# A minibinder against a bacterial haloacid dehalogenase, swap by swap

The target, a bacterial haloacid dehalogenase: MAMFSEVKAIYFDLDDTLCGYWDAAKRALAETWEVVPVPGFTPEQLHEAWVEAFRIFADTLKTSHWYEIYLSQGSVTRTQLMREALLRLDIDDAHLAWQLSDEYGHRRAQYLSLFEGARELLDELKPNYVLGVITNGPADIQREELRDLGIEGVFDHFFIEGEMGEGKPEPRVMARATQAAGCAPHEILMVGNSYRHDIIPAMDAGWRTCWIRRDSDVPPTSRTGKVETRPEDGPVPDATIGHLDELRELLGIHTQLAP

The starting binder, 85 residues long: GKEILEKLAQYVIYLLILFAVVSSDSGDNKDRLKELEDEIKKAIKELKKELEDDDYDEEDKKELKELLEMLEFALEIIEAIQKKR

In silico complex, binder last:
């Protein structure tokens, strides 16, 4: 009997679950520092300024008017983040911030791609499962990613922070997703890369959980350079996998093109 | 007072969203950018006037300064775009 044989609905996180967001972002940032000249500073200095600005922005965003802009217009707050990075270097130049942001955003979108096997898996799941996305981030950027990756059409439901006005791990997010699934909470599977933002809230909602962990899932702000770990005394997810292809066995699904 | 600050905040948010839409438009947006620039300048003037009002506490003044910073950010970008064109 497959571990998830009772599952009827599957919710996926997007960034670093279905697509390689941080790999795309890190490559785009590194190239942006080389391509858009900022006289007097090395790429390393620019990157460090950006990382620190990002930490402060992330910590204070929800208590500022910037949050309402962030929810619908992530490109604007991406530019403001570049401006904050430049200000840390005593550069007061909003146009340069815009140039950096535009270059970074364009390159990041260009390099964003689905993880190997993701599209094939989603196509196989679509006829038999309710499928949805639960993702944090700005509405404009998240919808653009879904379209550019060619996967928007496979999902029945979308729960996007920028569209809802709040995101994971807020309990209301999982509550909305439970109601939309049309089945019991224990028949819902969350597949996500974040223990704190995907796994814990899904467990609290009574869902089944699959934590996907990849070496590539290391944000630029990481102090350790290592993928997220579970706290020693924290709840254990139902499954932990390293590749989406592993879901087939857990769901009891087999294909003629098995690896 | 608080009512004026709330209305200004809503207006600043509107102007920033409009800025995002107009600045990303691939068509001829020169007249719309100029119109937006003028509206942002008026809002900046009003926010600076409100910051001079002794009626606001420290939390309200912090909020007004944030709103001003948001508009000044957009204005600097618009002016740079128009100068380049």
């Amino acid at each position: 009997m497959a571990m998830f044989s009772e599952v009827k609905a599957i919710y996926f996180d997007l960034d670093d679950t279905l697509c390689g967001y941080w790999d795309a972002a890190k490559r785009a940032l590194a190239e942006t520092w080389e391509v858009v000249p900022v006289p007097g500073f090395t790429p390393e200095q620019l990157h460090e300024a950006w990382v620190e600005a990002f930490r402060i922005f992330a910590d204070t965003l929800k208590t500022s008017h910037w949050y309402e802009i962030y929810l619908s217009q992530g490109s604007v707050t991406r530019t403001q983040l570049m401006r904050e990075a430049l200000l840390r270097l005593d550069i007061d130049d909003a146009h340069l911030a815009w140039q950096l942001s535009d270059e970074y955003g364009h390159r990041r979108a260009q390099y964003l791609s689905l993880f190997e096997g993701a599209r094939e898996l989603l196509d196989e799941l679509k006829p038999n499962y309710v499928l949805g996305v639960i993702t944090n981030g700005p509405a404009d950027i998240q919808r653009e990613e879904l379209r550019d990756l060619g996967i928007e059409g496979v999902f029945d439901h979308f729960f996007i922070e920028g569209e809802m006005g709040e995101g994971k791990p807020e309990p209301r997010v999982m509550a909305r997703a439970t109601q939309a699934a049309g089945c019991a909470p224990h028949e819902i599977l969350m597949v996500g890369n974040s223990y704190r933002h995907d796994i814990i809230p899904a467990m609290d909602a009574g869902w089944r959980t699959c934590w996907i962990r990849r070496d590539s899932d290391v944000p630029p702000t990481s102090r350790t350079g290592k993928v997220e770990t579970r706290p020693e005394d924290g709840p254990v997810p139902d499954a932990t996998i390293g590749h989406l292809d592993e879901l087939r066995e857990l769901l009891g699904i087999h294909t003629q093109l098995a690896p | 007072g608080k009512e004026i600050l709330e209305k200004l905040a809503q207006y600043v948010i509107y102007l920033l969203i409009l800025f995002a839409v107009v600045s990303s438009d691939s068509g001829d947006n020169k007249d719309r950018l100029k119109e937006l620039e003028d509206e942002i300048k008026k809002a900046i003037k009003e926010l600076k006037k409100e910051l001079e009002d002794d009626d606001y506490d420290e939390e309200d003044k912090k909020e007004l300064k944030e709103l001003l910073e948001m508009l000044e950010f957009a204005l600097e970008i618009i002016e740079a775009i128009q100068k380049k064109r």

The site is mostly helical. On the target, it runs from Ser64, His65, Trp66, Glu68 and Ile69, through Ser72, Gln73, Val76, Thr79, Gln80, Arg83 and Glu84, to Asp92, Ala94, His95 and Trp98. Ser64, Gln73 and Asp92 lie in loops. The binder meets this surface with helix 1, at positions 13 to 20, and helix 3, at positions 63 to 81.

All structures and outcomes here are computational predictions, computed in silico rather than measured. Each trial makes one or two swaps in the incumbent, the best binder so far, and is compared with it.

## The Arg83 and Trp98 side

Trial 1 is Val21Lys/Glu76Asp, and the calculation favors it. In helix 3, binder Glu76 rests against target Ala94, with its negative charge near that of target Asp92. The shorter Asp76 instead forms a salt bridge with target Arg83. In helix 1, Val21 has no stable contact, and Lys21 only grazes target Gln73. Trading a likely repulsion for an attraction is the more plausible source of the gain, though the swaps are not tested separately. Both are carried forward.

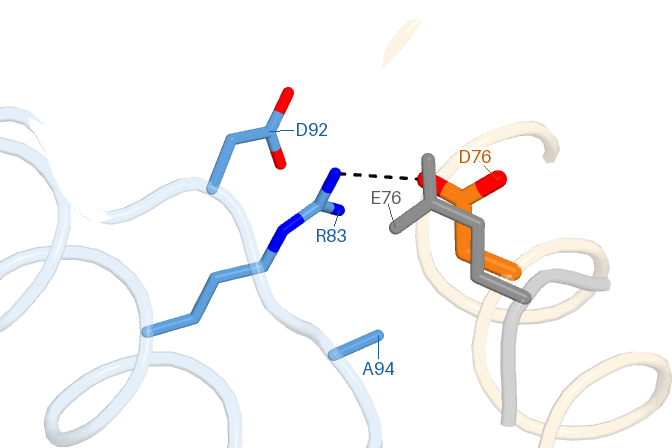
Glu76Asp beside target Arg83, Asp92 and Ala94, with the old side chain in gray, the new one in orange and target residues in blue. Only one of the repeated predictions is pictured each time, with dashes for its possible hydrogen bonds; the text goes by what most predictions agree on, which may be fewer bonds.

Trial 2 makes the single swap Ser23Val in helix 1, and predicted affinity increases. Binder Ser23 makes no lasting contact, whereas Val23 lies against target Trp98. A small branched hydrocarbon suits the broad indole ring, so the gain probably comes from covering more nonpolar surface. Val23 joins the incumbent.

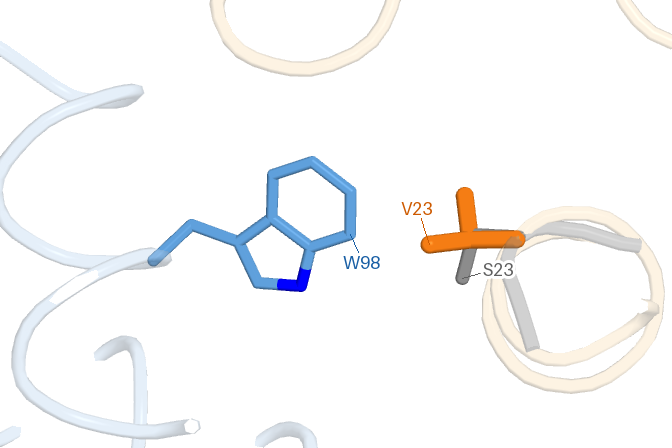
Ser23Val with target Trp98.

## Helix 3, from His65 to Trp98

Trial 3, Leu67Ser/Ile81Leu, comes out far behind in the prediction. Binder Leu67 leans on target His65, and Ser67 no longer holds that contact. Its neighbor Glu66 also loses its contact with target Ser64 and its hydrogen bond to the His65 backbone, while binder Phe73 comes away from target Val76. At the other end of the helix, Leu81 meets target Trp98 as Ile81 does. This pattern suggests that Leu67 helps seat the helix against His65, but Leu81 may share the blame. Neither swap is kept.

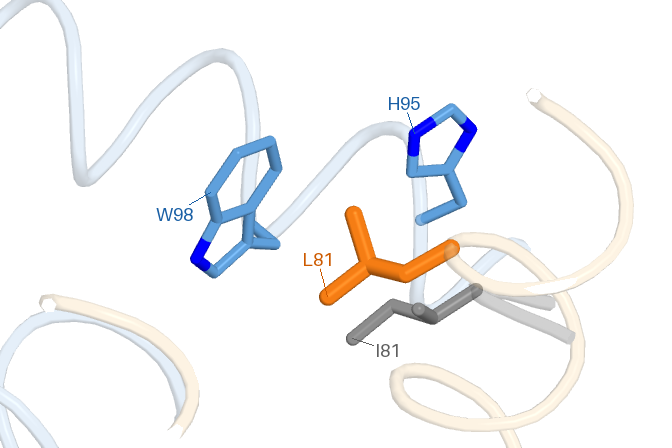
Ile81Leu with target His95 and Trp98.

Trial 4 combines Glu66Asp/Ile81Leu, and the predicted effect is strongly negative. Binder Glu66 lies along target Ser64 and His65 and hydrogen-bonds to the His65 backbone. Asp66 has the same charge but is one methylene shorter, and it makes no stable contact. Binder Met70 also parts from target Ile69, and Phe73 from target Val76, while Leu81 still touches target Trp98. Position 66 seems to need reach as well as a hydrogen-bond acceptor. However, Leu81 appears in both this trial and the previous one, so it could contribute to both losses. The incumbent stands.

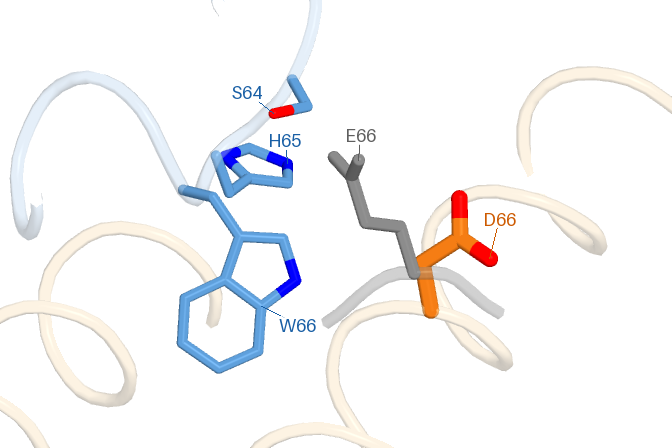
Glu66Asp with target Ser64, His65 and Trp66.

## The patch between Trp66 and Arg83

In trial 5, Glu63Gln/Phe73His is expected to be a much weaker binder. In the incumbent, Glu63 touches and hydrogen-bonds to target His65, and Phe73 sits among target Trp66, Val76, Thr79, Gln80 and Arg83. The variant cannot be placed reliably on the target, so its contacts are unknown. Glutamine can still form hydrogen bonds, whereas histidine brings a smaller, more polar ring to the middle of the interface. That makes His73 the likelier cause, without proving it. Both swaps are dropped.

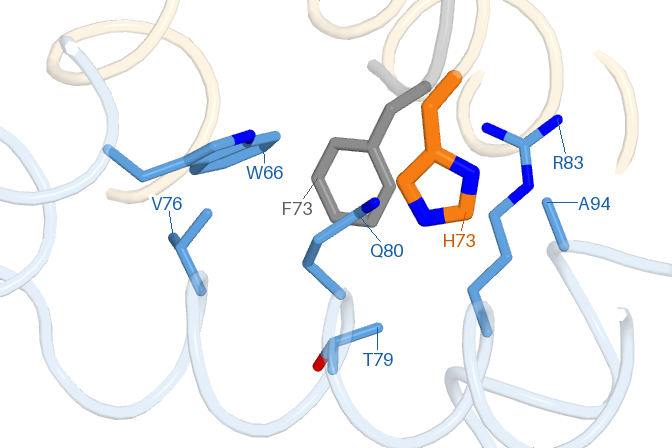
Phe73His, laid onto the earlier design's pose, with target Trp66, Val76, Thr79, Gln80, Arg83 and Ala94.

Trial 6 changes only that position, with Phe73Lys, and predicted affinity decreases sharply. Again no trustworthy pose emerges, and this time one swap is enough. Lysine replaces a flat, nonpolar ring with a flexible chain whose positive charge could end up near target Arg83. Together with the histidine result, this suggests that the patch needs a large hydrophobic side chain. Binder Phe73 stays.

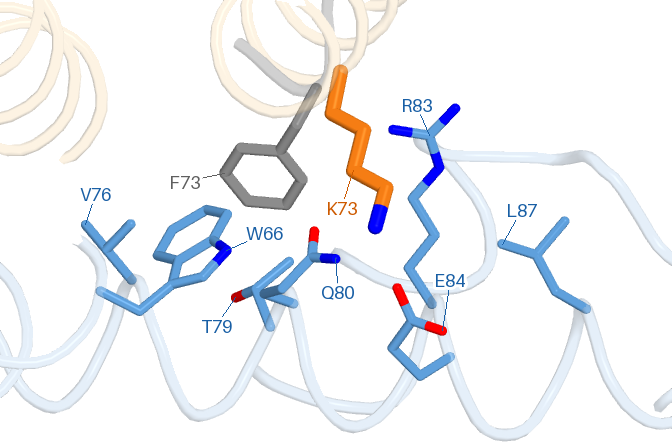
Phe73Lys, laid onto the earlier design's pose, with target Trp66, Val76, Thr79, Gln80, Arg83, Glu84 and Leu87.

## Helix 1 near Ile69

Trial 7, Ile17Val/Ile81Phe, is disfavored by the calculation. Binder Ile17 and its smaller replacement both just brush target Ile69, Ser72 and Gln73. In helix 3, Phe81 contacts target Trp98, as Ile81 does. The partners are unchanged, so the contacts do not explain the loss, and neither swap can be singled out. Both are left behind.

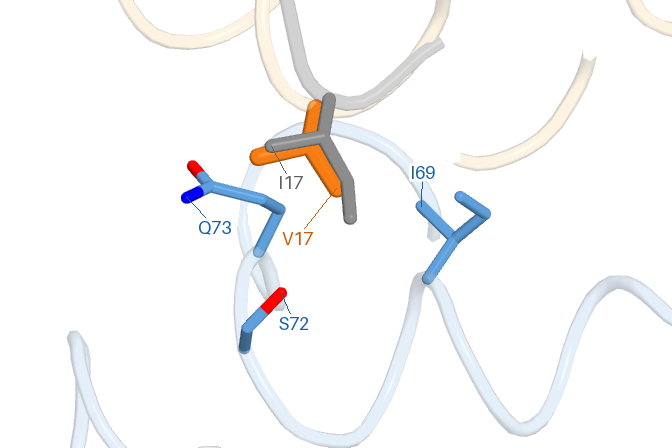
Ile17Val with target Ile69, Ser72 and Gln73.

Trial 8 is Leu16Ile, which leaves predicted affinity essentially unchanged. Either side chain at binder position 16 rests on target Ile69, and in the variant binder Ile17 settles against that residue too. Leucine and isoleucine have the same size and similar hydrophobicity, and this spot apparently accepts either branching pattern. With no clear gain, the incumbent keeps Leu16.

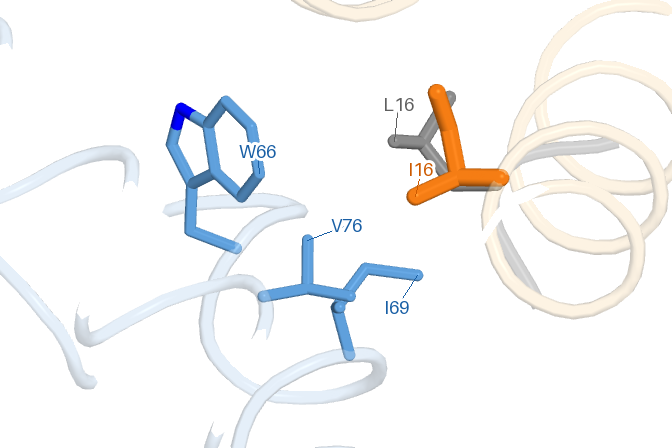
Leu16Ile with target Trp66, Ile69 and Val76.

## Around His65 and His95

With Glu63Ser, trial 9 comes out ahead in the prediction. Binder Glu63 both lies against target His65 and hydrogen-bonds to it, while Ser63 keeps only the hydrogen bond. Evidently neither the charge nor the length of glutamate is required here. A short side chain may make the bond with less loss of flexibility, although the contacts alone do not account for the gain. Ser63 is carried forward.

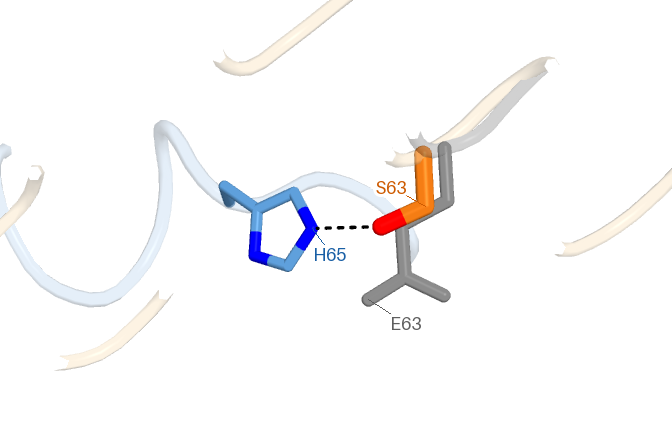
Glu63Ser with target His65.

Trial 10 introduces Ala80Ile, and the calculation strongly disfavors it. Binder Ala80 sits against target His95, and Ile80 touches both His95 and Ala94. More contact therefore does not mean a better fit. A reasonable inference is that helix 3 passes close to the target here, leaving room for a methyl group but not for a bulky, branched side chain. Ala80 remains.

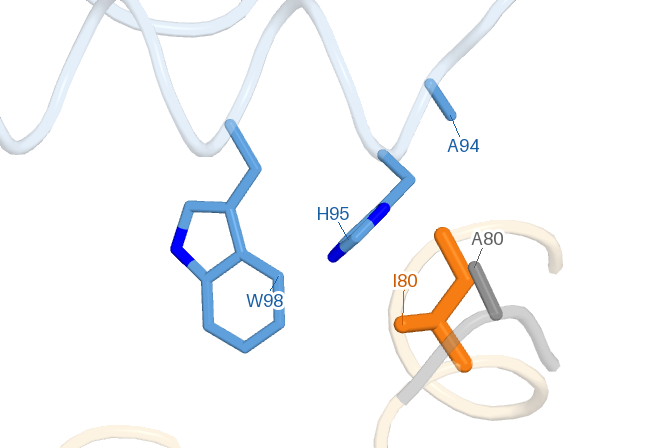
Ala80Ile with target Ala94, His95 and Trp98.

In trial 11, Leu16Phe/Ala80Ile, predicted affinity falls steeply. Binder Phe16 extends beyond target Ile69 to Trp66 and Val76, and Ile80 again meets target Ala94 and His95. In helix 1, Ile17 gains contact with target Ile69 and Ala20 with target Val76. Meanwhile, binder Phe73 loses target Trp66, Val76 and Gln80 and picks up Ala94, as though the new ring were competing for its place. Since Ile80 alone already causes a large predicted loss, the effect of Phe16 is unclear. Neither is kept.

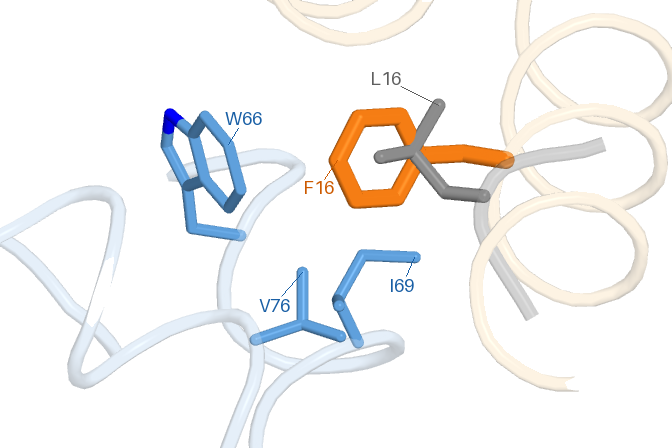
Leu16Phe with target Trp66, Ile69 and Val76.

## The rim and the packing beside it

Trial 12 is Ile13Ala/Glu69Asp, and its predicted effect is positive. In helix 1, binder Ile13 touches target Glu68 and Ile69, while Ala13 retains only Glu68. In helix 3, binder Glu69 has no stable partner, but Asp69 forms a salt bridge with target Arg83, despite lying near the like-charged target Glu84. The bridge may outweigh that repulsion, or the smaller Ala13 may let helix 1 settle better. The trial cannot separate these possibilities, and both swaps enter the incumbent.

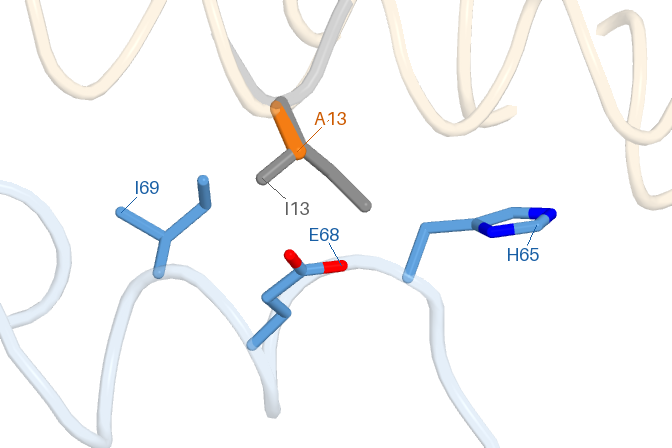
Ile13Ala with target His65, Glu68 and Ile69.

Trial 13 applies Leu16Phe/Ala80Ile to this updated incumbent, and the result is expected to be a far weaker binder. Binder Phe16 again spans target Trp66, Ile69 and Val76, while Ile80 touches only target His95. Binder Phe73 and Asp76 gain contact with target Ala94, but Phe73 loses target Val76, Met70 loses target Ile69, and Ile17 loses target Gln73. The added bulk again appears to disturb existing packing, even with the smaller residue at position 13. The pair is discarded.

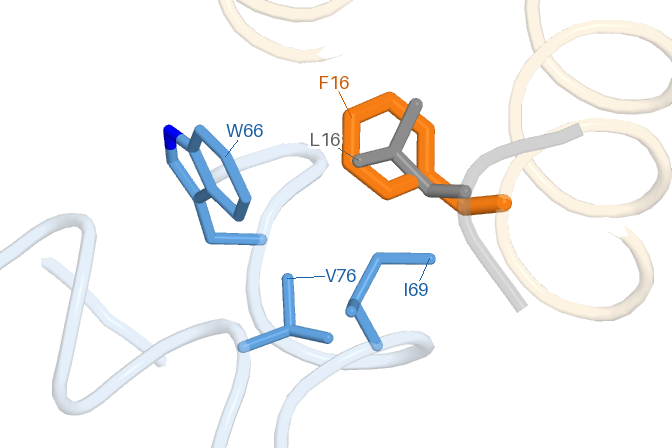
Leu16Phe among target Trp66, Ile69 and Val76.

Trial 14, Glu72Gln/Ile81Lys, finishes about level in the prediction. Neither Glu72 nor Gln72 of the binder engages the target steadily. Lys81 only skims target Trp98, where Ile81 makes firm contact. Unless the swaps offset each other, close packing at position 81 seems dispensable in this design. The incumbent is unchanged.

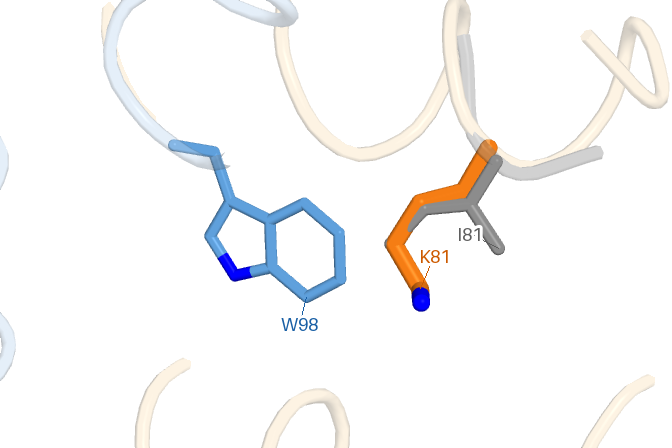
Ile81Lys with target Trp98.

For trial 15, Leu16Phe/Glu66Leu, the predicted effect is heavily negative. In the incumbent, Leu16 rests on target Ile69, while Glu66 lies along target Ser64, His65 and Trp66 and hydrogen-bonds to the His65 backbone. The variant has no dependable pose. A leucine side chain cannot make that hydrogen bond, which fits the loss seen with Asp66, but Phe16 may also contribute. Neither swap is adopted.

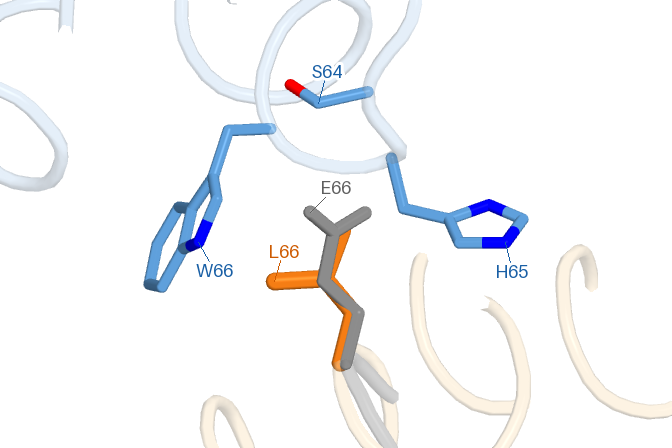
Glu66Leu, laid onto the earlier design's pose, with target Ser64, His65 and Trp66.

## What this target wants from a binder

The best design is the one from trial 12, which carries Ile13Ala/Val21Lys/Ser23Val/Glu63Ser/Glu69Asp/Glu76Asp. It comes out far ahead of the start in the prediction, and its interface is modelled with confidence.

Its sequence: GKEILEKLAQYVAYLLILFAKVVSDSGDNKDRLKELEDEIKKAIKELKKELEDDDYDEEDKKSLKELLDMLEFALDIIEAIQKKR

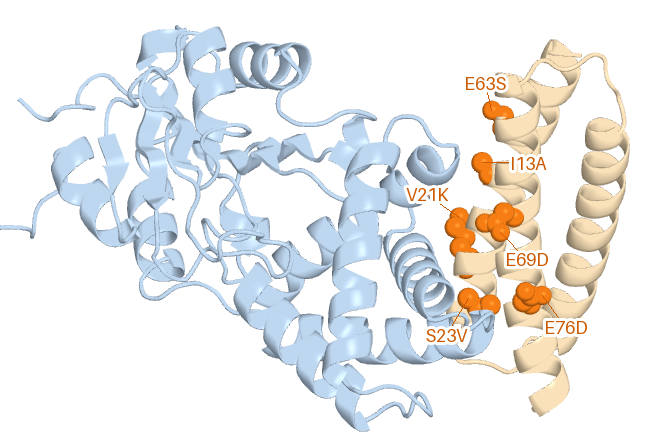
The whole final complex, with the target in pale blue, the binder in pale orange and the side chains that differ from the start as orange spheres.

The predictions favor an interface carried mainly by helix 3. At its center is binder Phe73, a large nonpolar ring among target Trp66, Val76, Thr79, Gln80 and Arg83. Around target His65, they favor a small hydrogen-bonding serine at binder position 63, with hydrophobic support from Leu67 and Met70. Binder Glu66 supplies a long acceptor that reaches the target backbone, although the evidence for it and for Leu67 comes from paired swaps. At the far end, binder Ile77 covers target Ala94 and Trp98, and a small Ala80 fits against target His95.

An aspartate within reach of target Arg83 features in two favored variants. In the final model that salt bridge belongs to binder Asp69, while Asp76 lies near target Asp92 without it. On helix 1, the predictions accept leucine or isoleucine at position 16 against target Ile69, and alanine suffices at 13. Binder Ile17 and Ala20 meet target Gln73, and Phe19 covers target Val76. Valine is favored over serine at 23, though its contact with target Trp98 is not evident in the final model.

The clearest things to avoid, according to the predictions, are lysine at binder position 73 and isoleucine at 80, each of which is very costly alone. Histidine at 73, aspartate or leucine at 66, serine at 67 and phenylalanine at 16 are also suspect, but each is tested only alongside another swap.